Interviewer: The target is the MOSC domain-containing protein from Arcobacter.

Target sequence: MNNIIGKVIGTFSATKDTTLDYRPEVKSLNLIKDFGIEHDKFAGKKLDRTVLIVGIESYEIAKRQGINLKYGSLGENILVDFDPHNYKVGDIFNIENTQIEITQICTVCSHLSKFDKKLPKLLNMHRGLYCKILTNGIVKKQMNVAIKES

Starting binder: GDEELKARLRRALRERLGLEDDAVDDLQAVFEYNIIDQGQGEEMDPEQQKALGQDIEEAVLEHDLDEKLDDIEAILEELSEKYRQ

Modelled complex:
């Protein structure tokens, strides 16, 4: 049973040529099973962690501490309007015909200290979730996200 | 102290592995957070080791250093042992 839990509010990807401190926003993500996001610099590498999903709550937590981050700064490919940390490894997000499975809770990213030294600890429980791609598909802003709990 | 170990880390990463400044900066941040700030001279428990491993892998993937992962881990472990002494 698929319950709609929110929507995609941003899609982000960096190529190997990207030099920005954040992942640029893109119009869409082409998710490819057993590969990754087309043109993304992490495609073809760790196939169980080719997608990073982050919720808006993570940015609000930083903002309440006076830390204003441009979207894409937490390394996410998919930004959503709900808190994905309410779900667990093995749960599956459905976004249109695309399915991604939560494989790992991201707990540390010391790179964030370049923005503010407090960020790695501050966002420890809200850093994001790594996912693997189960089905091919396109992800865009405004698409509904549904959950299939394992 | 801490500044001497960080200087040794940066030198090892540059001279032994030929890493660029941005990769060196990120790996220094990994050392500072996981080993200095969280570890504080104590031996790491399994959860801390897992977090360190994840942090290293993220930096390695960011800078396309997959083939140097073992060498990077060896340098970080070498300096972690000196810090604990």
């Amino acid at each position: 049973m698929n319950n709609i839990i929110g929507k995609v509010i941003g899609t982000f990807s960096a190529t190997k040529d990207t030099t920005l401190d954040y992942r640029p926003e893109v119009k869409s993500l082409n998710l490819i099973k057993d590969f990754g996001i087309e043109h993304d610099k992490f495609a073809g590498k760790k196939l169980d962690r080719t997608v990073l999903i982050v919720g808006i709550e993570s940015y609000e937590i930083a903002k309440r501490q006076g830390i204003n981050l441009k979207y894409g700064s937490l390394g996410e490919n998919i930004l959503v309007d709900f808190d994905p940390h309410n779900y667990k490894v093995g749960d599956i997000f459905n976004i249109e015909n695309t399915q991604i499975e939560i494989t790992q809770i991201c707990t540390v990213c010391s790179h964030l200290s370049k923005f503010d030294k407090k960020l790695p600890k501050l966002l420890n429980m809200h850093r994001g979730l790594y996912c693997k791609i189960l089905t091919n598909g396109i992800v865009k802003k405004q698409m509904n996200v549904a959950i299939k709990e394992s | 102290g801490d500044e001497e170990l960080k200087a040794r880390l940066r030198r090892a990463l540059r001279e032994r592995l030929g890493l660029e400044d941005d990769a060196v900066d990120d790996l220094q941040a990994v050392f500072e957070y996981n080993i200095i700030d969280q570890g504080q001279g104590e031996e790491m428990d399994p959860e801390q080791q897992k977090a360190l491993g994840q942090d290293i892998e993220e930096a390695v993937l960011e800078h396309d250093l997959d083939e140097k992962l073992d060498d990077i881990e060896a340098i970080l472990e070498e300096l972690s042992e000196k810090y604990r002494q």

Designer: Every structure and change in binding here is a computer prediction, not a laboratory measurement.

Interviewer: The first variant mutates the binder's tyrosine 33 to proline and glutamate 58 to arginine. Tyr33 packs against the target's Val108, Ser110 and Pro120, and Glu58 hydrogen-bonds to its Tyr130. True or false: predicted affinity rises.

Designer: False; it falls, and the model cannot place the binder confidently. Proline may disrupt the second helix, and arginine may be repelled by the target's Arg49. The starting design remains the reference.

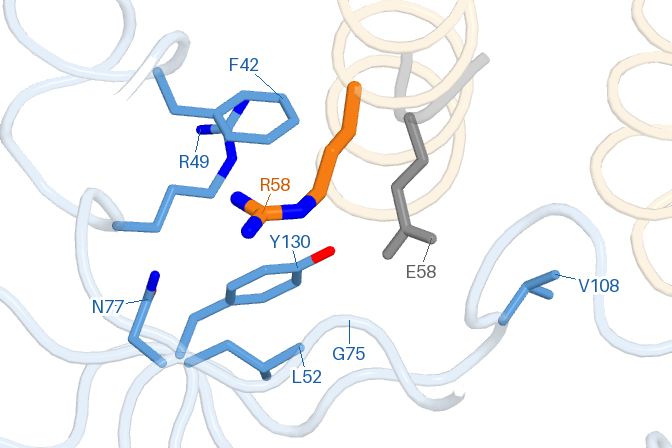
Glutamate 58 to arginine near the target's Arg49 and Tyr130, with the old side chain gray, the new one orange and target residues blue. Each close-up shows one of several predicted models, with close polar atoms joined by dashes; some don't hold up in repeat predictions, and the text doesn't count them.

Interviewer: Next, aspartate 55 to glutamate and leucine 61 to isoleucine. Asp55 touches the target's Val108 and hydrogen-bonds to Ser110, while Leu61 rests on its Phe42 and Lys45. Will the modelled binder engage more strongly?

Designer: Yes, and this becomes the reference. Both new residues keep the old partners. Elsewhere, binder Asp26 gains a salt bridge to target Lys114, and binder Gln54 switches from the target's Thr107 to Gln104 and Arg49. The binder's Val30 and Asp64 lose bonds. Perhaps the helices seat better, but neither mutation can be credited alone.

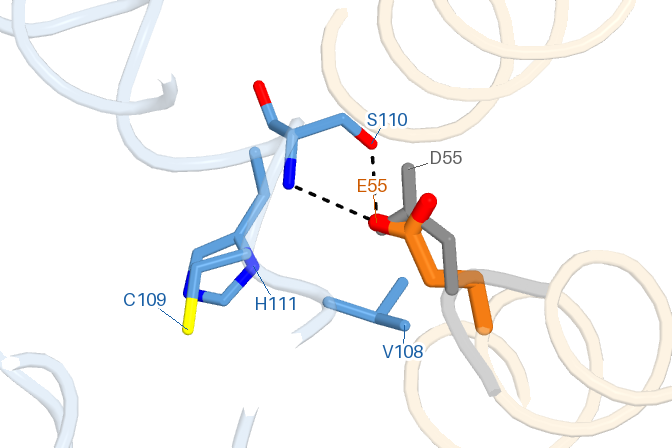
Aspartate 55 to glutamate beside the target's Val108 and Ser110.

Interviewer: Would asparagine 34 to aspartate with glutamate 55 to phenylalanine likely compromise the hold? Asn34 grazes the target's Ser110, whose backbone and side chain both bond to Glu55.

Designer: Yes, severely in the prediction, with no reliable pose left. A phenyl ring cannot replace those hydrogen bonds, which may explain it.

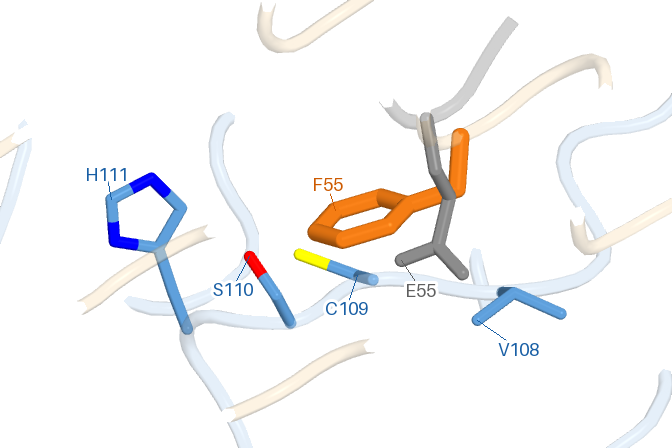
Glutamate 55 to phenylalanine beside the target's Val108 and Ser110.

Interviewer: Would glutamate 55 to isoleucine with glutamate 62 to tyrosine tighten or loosen the grip? Glu55 bonds to the target's Ser110, and Glu62 forms salt bridges with its Arg23 and Lys41.

Designer: Loosen it greatly, the model says, and placement becomes uncertain. Two polar anchors go at once, so either could matter.

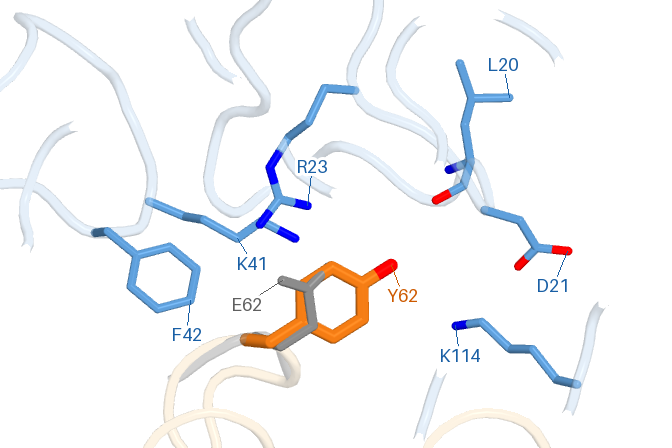
Glutamate 62 to tyrosine, overlaid on the earlier pose, near the target's Arg23 and Lys41.

Interviewer: Characterise isoleucine 61 to leucine with glutamate 62 to tyrosine. The old pair contacts the target's Phe42 and Lys45, and Arg23 and Lys41, respectively.

Designer: Very unfavourable: predicted binding suffers, without a dependable pose. Leucine served in the starting design, so I suspect the lost charge at 62 more.

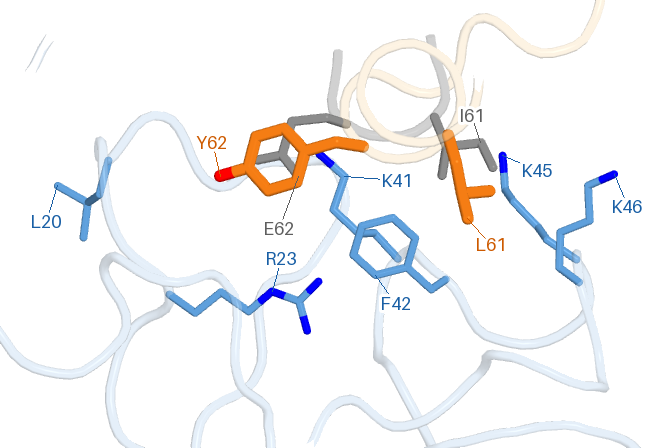
Isoleucine 61 to leucine and glutamate 62 to tyrosine near the target's Arg23, Lys41 and Phe42.

Interviewer: I need a binder at least as good as the reference. Does alanine 51 to glycine with glutamate 58 to leucine qualify? Ala51 brushes the target's Val108, and Glu58 bonds to its Arg49 and Tyr130.

Designer: Yes, it roughly matches in the prediction, though the reference stays. Gly51 makes no lasting contact, while Leu58 packs against the target's Phe42, Val108 and His111. Nonpolar packing apparently offsets the lost polar bonds.

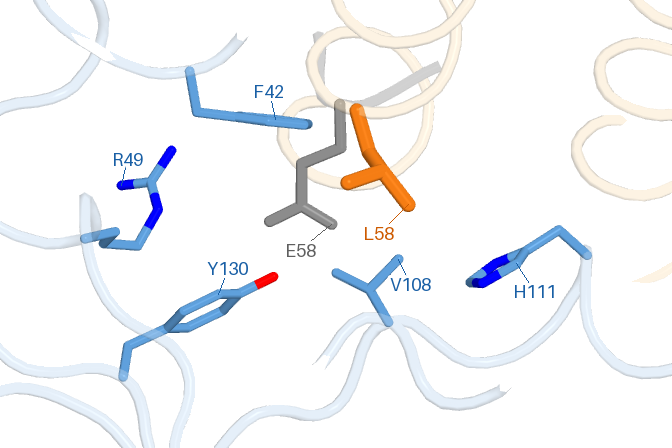
Glutamate 58 to leucine among the target's Phe42, Val108 and His111.

Interviewer: Take glutamate 55 to valine with glutamate 57 to glutamine. Glu55 holds the target's Ser110, and Glu57 pairs with its Lys46 and Arg49. True or false: computed affinity goes up.

Designer: False; it drops sharply, and no convincing pose emerges. Valine's side chain cannot hydrogen-bond and glutamine cannot form salt bridges, so both may contribute.

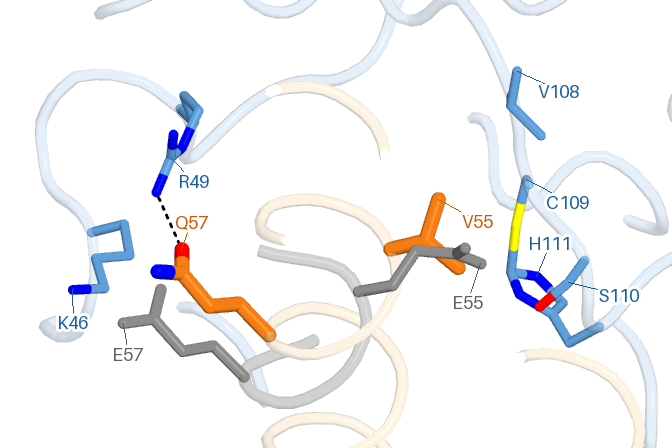
Glutamate 55 to valine and glutamate 57 to glutamine near the target's Lys46, Arg49 and Ser110.

Interviewer: Will alanine 29 to glycine, glutamate 55 to tryptophan and glutamate 62 to alanine strengthen engagement? Ala29 skims the target's Ser110, His111 and Ser113, while the glutamates hold its Ser110, Arg23 and Lys41.

Designer: No, modelled engagement is far weaker and the pose is in doubt. Besides the loss of both acids, glycine may destabilise the helix.

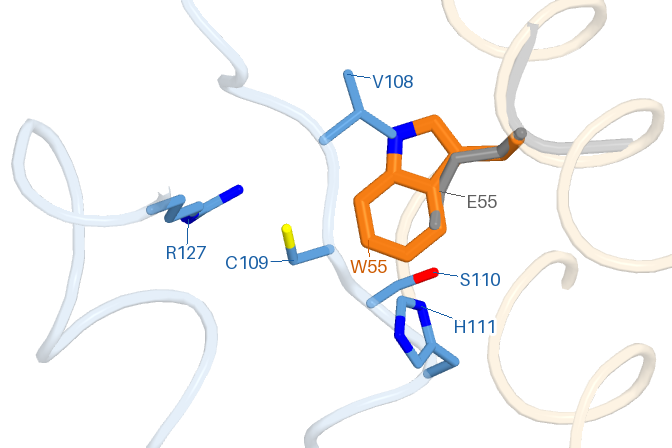
Glutamate 55 to tryptophan, overlaid on the earlier pose, beside the target's Val108 and Ser110.

Interviewer: Would glutamate 55 to aspartate, isoleucine 61 to threonine and aspartate 66 to glutamate compromise the hold? In order, they contact the target's Ser110, its Phe42 and Lys45, and Lys45 again.

Designer: Yes, the expected hold is much poorer, with no trustworthy placement. Aspartate made the Ser110 bonds originally, so polar threonine against the target's Phe42 is a plausible culprit, though it isn't isolated.

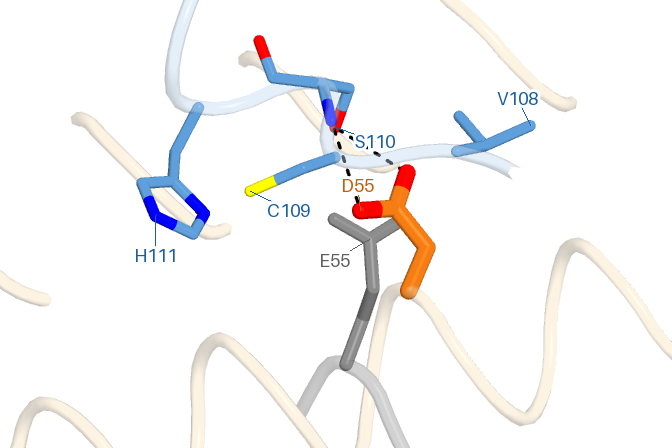
Glutamate 55 to aspartate beside the target's Val108 and Ser110.

Interviewer: Now glutamate 55 to phenylalanine with glutamate 58 to leucine, replacing partners of the target's Ser110, Arg49 and Tyr130. Tighter or looser?

Designer: Far looser in the model, which settles on no clear pose. Leu58 was tolerated earlier, which points toward Phe55.

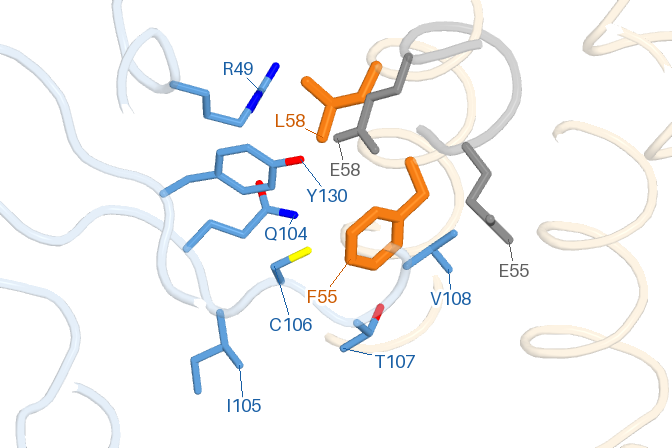
Glutamate 55 to phenylalanine and glutamate 58 to leucine near the target's Arg49, Val108 and Tyr130.

Interviewer: Characterise alanine 29 to serine, glutamate 55 to leucine and isoleucine 61 to glutamine. Ala29 lies lightly against the target's Ser110, His111 and Ser113, Glu55 bonds to Ser110, and Ile61 covers Phe42 and Lys45.

Designer: Strongly unfavourable for predicted binding, and the pose is unreliable. A nonpolar residue at a hydrogen-bonding site and a polar one at a packing site both look mismatched.

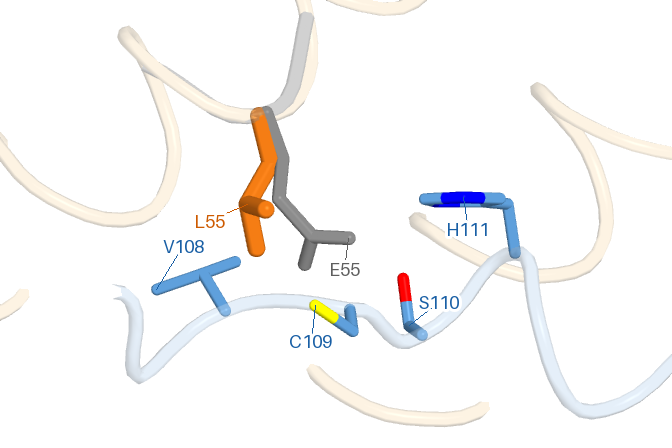
Glutamate 55 to leucine, overlaid on the earlier pose, beside the target's Val108 and Ser110.

Interviewer: Does alanine 29 to tyrosine, with valine 30 to alanine and aspartate 64 to asparagine, at least equal the reference? All three make only glancing contacts: Ala29 around the target's His111, Val30 with Ser110, and Asp64 with Lys16.

Designer: It far surpasses it in the prediction and becomes the reference. Tyr29 spreads across the target's Ser110, His111, Ser113 and Lys114, Ala30 makes a backbone hydrogen bond with Ser110, and Asn64 has no consistent partner. Binder Glu55 adds a bond to the target's Cys109 backbone, although binder Asp26 loses its salt bridge. The ring probably covers unused surface, and the smaller alanine may allow a closer approach, but their shares are unknown.

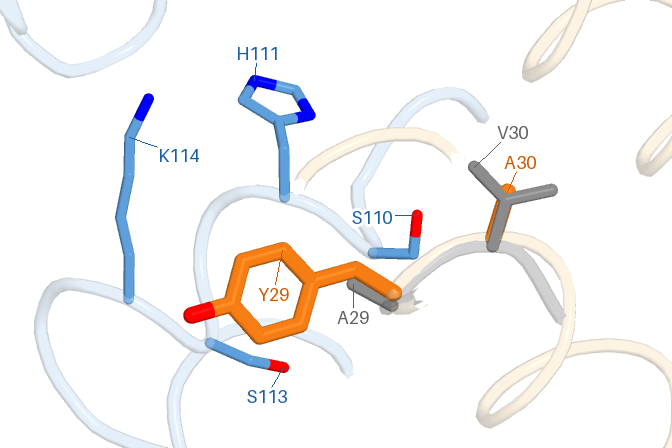
Alanine 29 to tyrosine and valine 30 to alanine beside the target's Ser110, His111, Ser113 and Lys114.

Interviewer: Consider glutamine 54 to lysine with isoleucine 61 to valine. Gln54 contacts the target's Arg49 and Gln104, and Ile61 its Phe42 and Lys45. True or false: predicted affinity improves.

Designer: False; it falls steeply, leaving the pose uncertain. Lysine may repel the target's Arg49, and valine offers less packing surface.

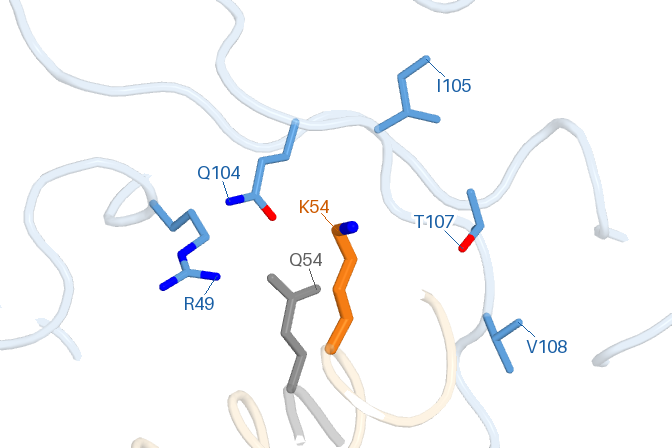
Glutamine 54 to lysine near the target's Arg49 and Gln104.

Interviewer: Will tyrosine 29 to tryptophan with glutamate 62 to glycine engage more strongly? Tyr29 lies on the target's Ser110, His111, Ser113 and Lys114, and Glu62 pairs with its Arg23 and Lys41.

Designer: No, much less strongly by the model, with no credible placement. Tryptophan might be too bulky, but losing Glu62 could be enough, as every variant lacking it fares poorly.

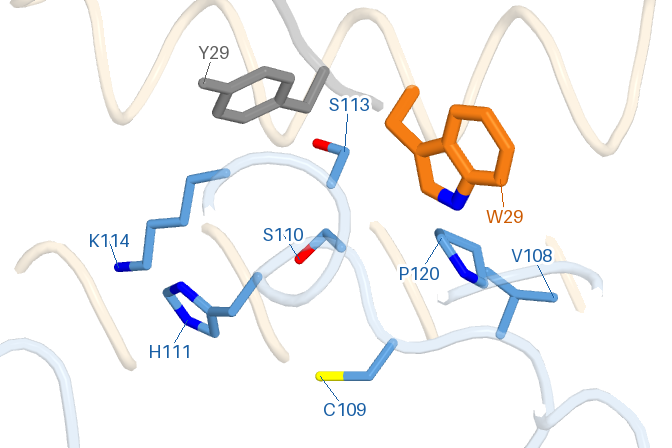
Tyrosine 29 to tryptophan near the target's Ser110, His111 and Lys114.

Interviewer: Would glutamate 55 to glutamine with glutamate 57 to alanine compromise the hold? Glu55 bonds to the target's Cys109 and Ser110, and Glu57 to its Lys46 and Arg49.

Designer: Yes, heavily in the prediction, and the pose is doubtful. Glutamine can still hydrogen-bond, so charge may matter at 55, but the lost salt bridges at 57 could equally explain it.

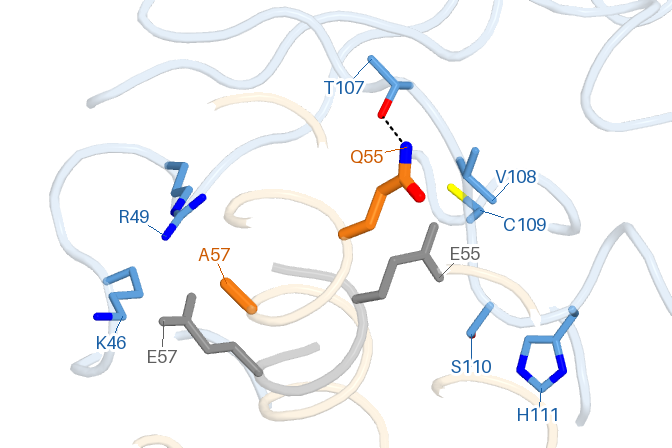
Glutamate 55 to glutamine and glutamate 57 to alanine near the target's Lys46, Arg49 and Ser110.

Interviewer: Would aspartate 25 to glutamine with glutamate 58 to tyrosine tighten or loosen the grip? Asp25 has no regular partner, while Glu58 touches the target's Phe42 and Val108 and bonds to its Tyr130.

Designer: Tighten it, the model predicts, making this the reference. Gln25 still makes no steady contact. Tyr58 packs against the target's Phe42, Val108 and His111 and hydrogen-bonds to Arg23, and binder Asp26 regains target Lys114. Tyrosine is the likelier cause, combining leucine-like packing with a polar tip.

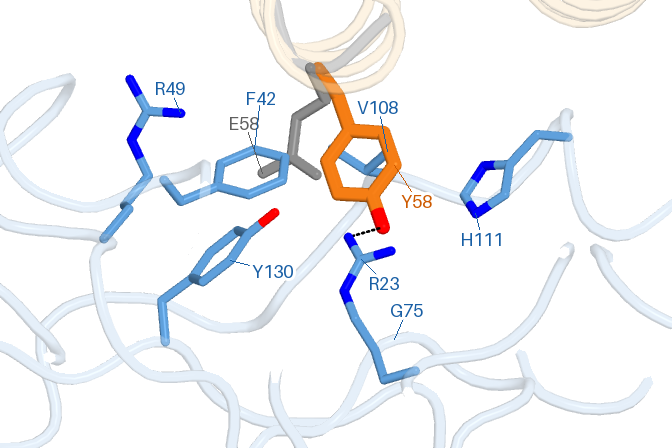
Glutamate 58 to tyrosine among the target's Arg23, Phe42, Val108 and His111.

Interviewer: Which design is best overall?

Designer: That last one, with a confident modelled interface and far better predicted binding than the start.

Final binder: GDEELKARLRRALRERLGLEDDAVQDLQYAFEYNIIDQGQGEEMDPEQQKALGQEIEYAVIEHNLDEKLDDIEAILEELSEKYRQ

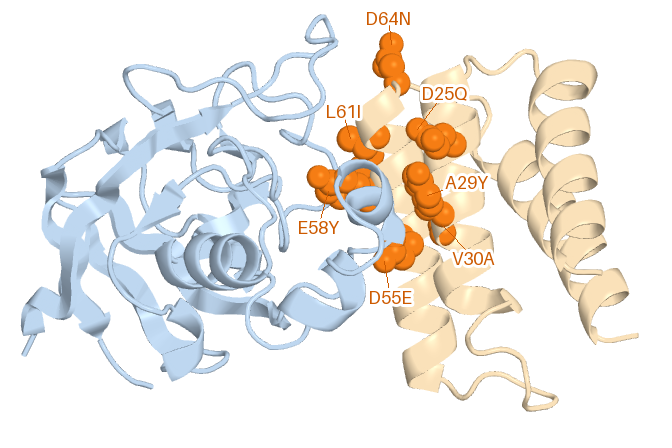
The final complex, with the target pale blue, the binder pale orange and side chains that differ from the start as orange spheres.

Interviewer: What does this target want from a binder?

Designer: The predictions favour an acid at binder position 55, with glutamate in the best design bonding to the target's Cys109 and Ser110. They favour Glu57 and Glu62 facing the target's basic Arg49, Arg23 and Lys41, supported by Asp26 and Asp66 against its Lys114 and Lys45. For packing, they favour the binder's tyrosines at 29, 33 and 58, a small residue at 30, and isoleucine at 61 against the target's Phe42, with Gln54 bonding to target Gln104.

They argue against nonpolar residues at 55, removing the acids at 57 or 62, smaller or polar residues at 61, positive charges near the target's Arg49, and proline in the contacting helix. Since mutations always come in combination, each preference remains an inference.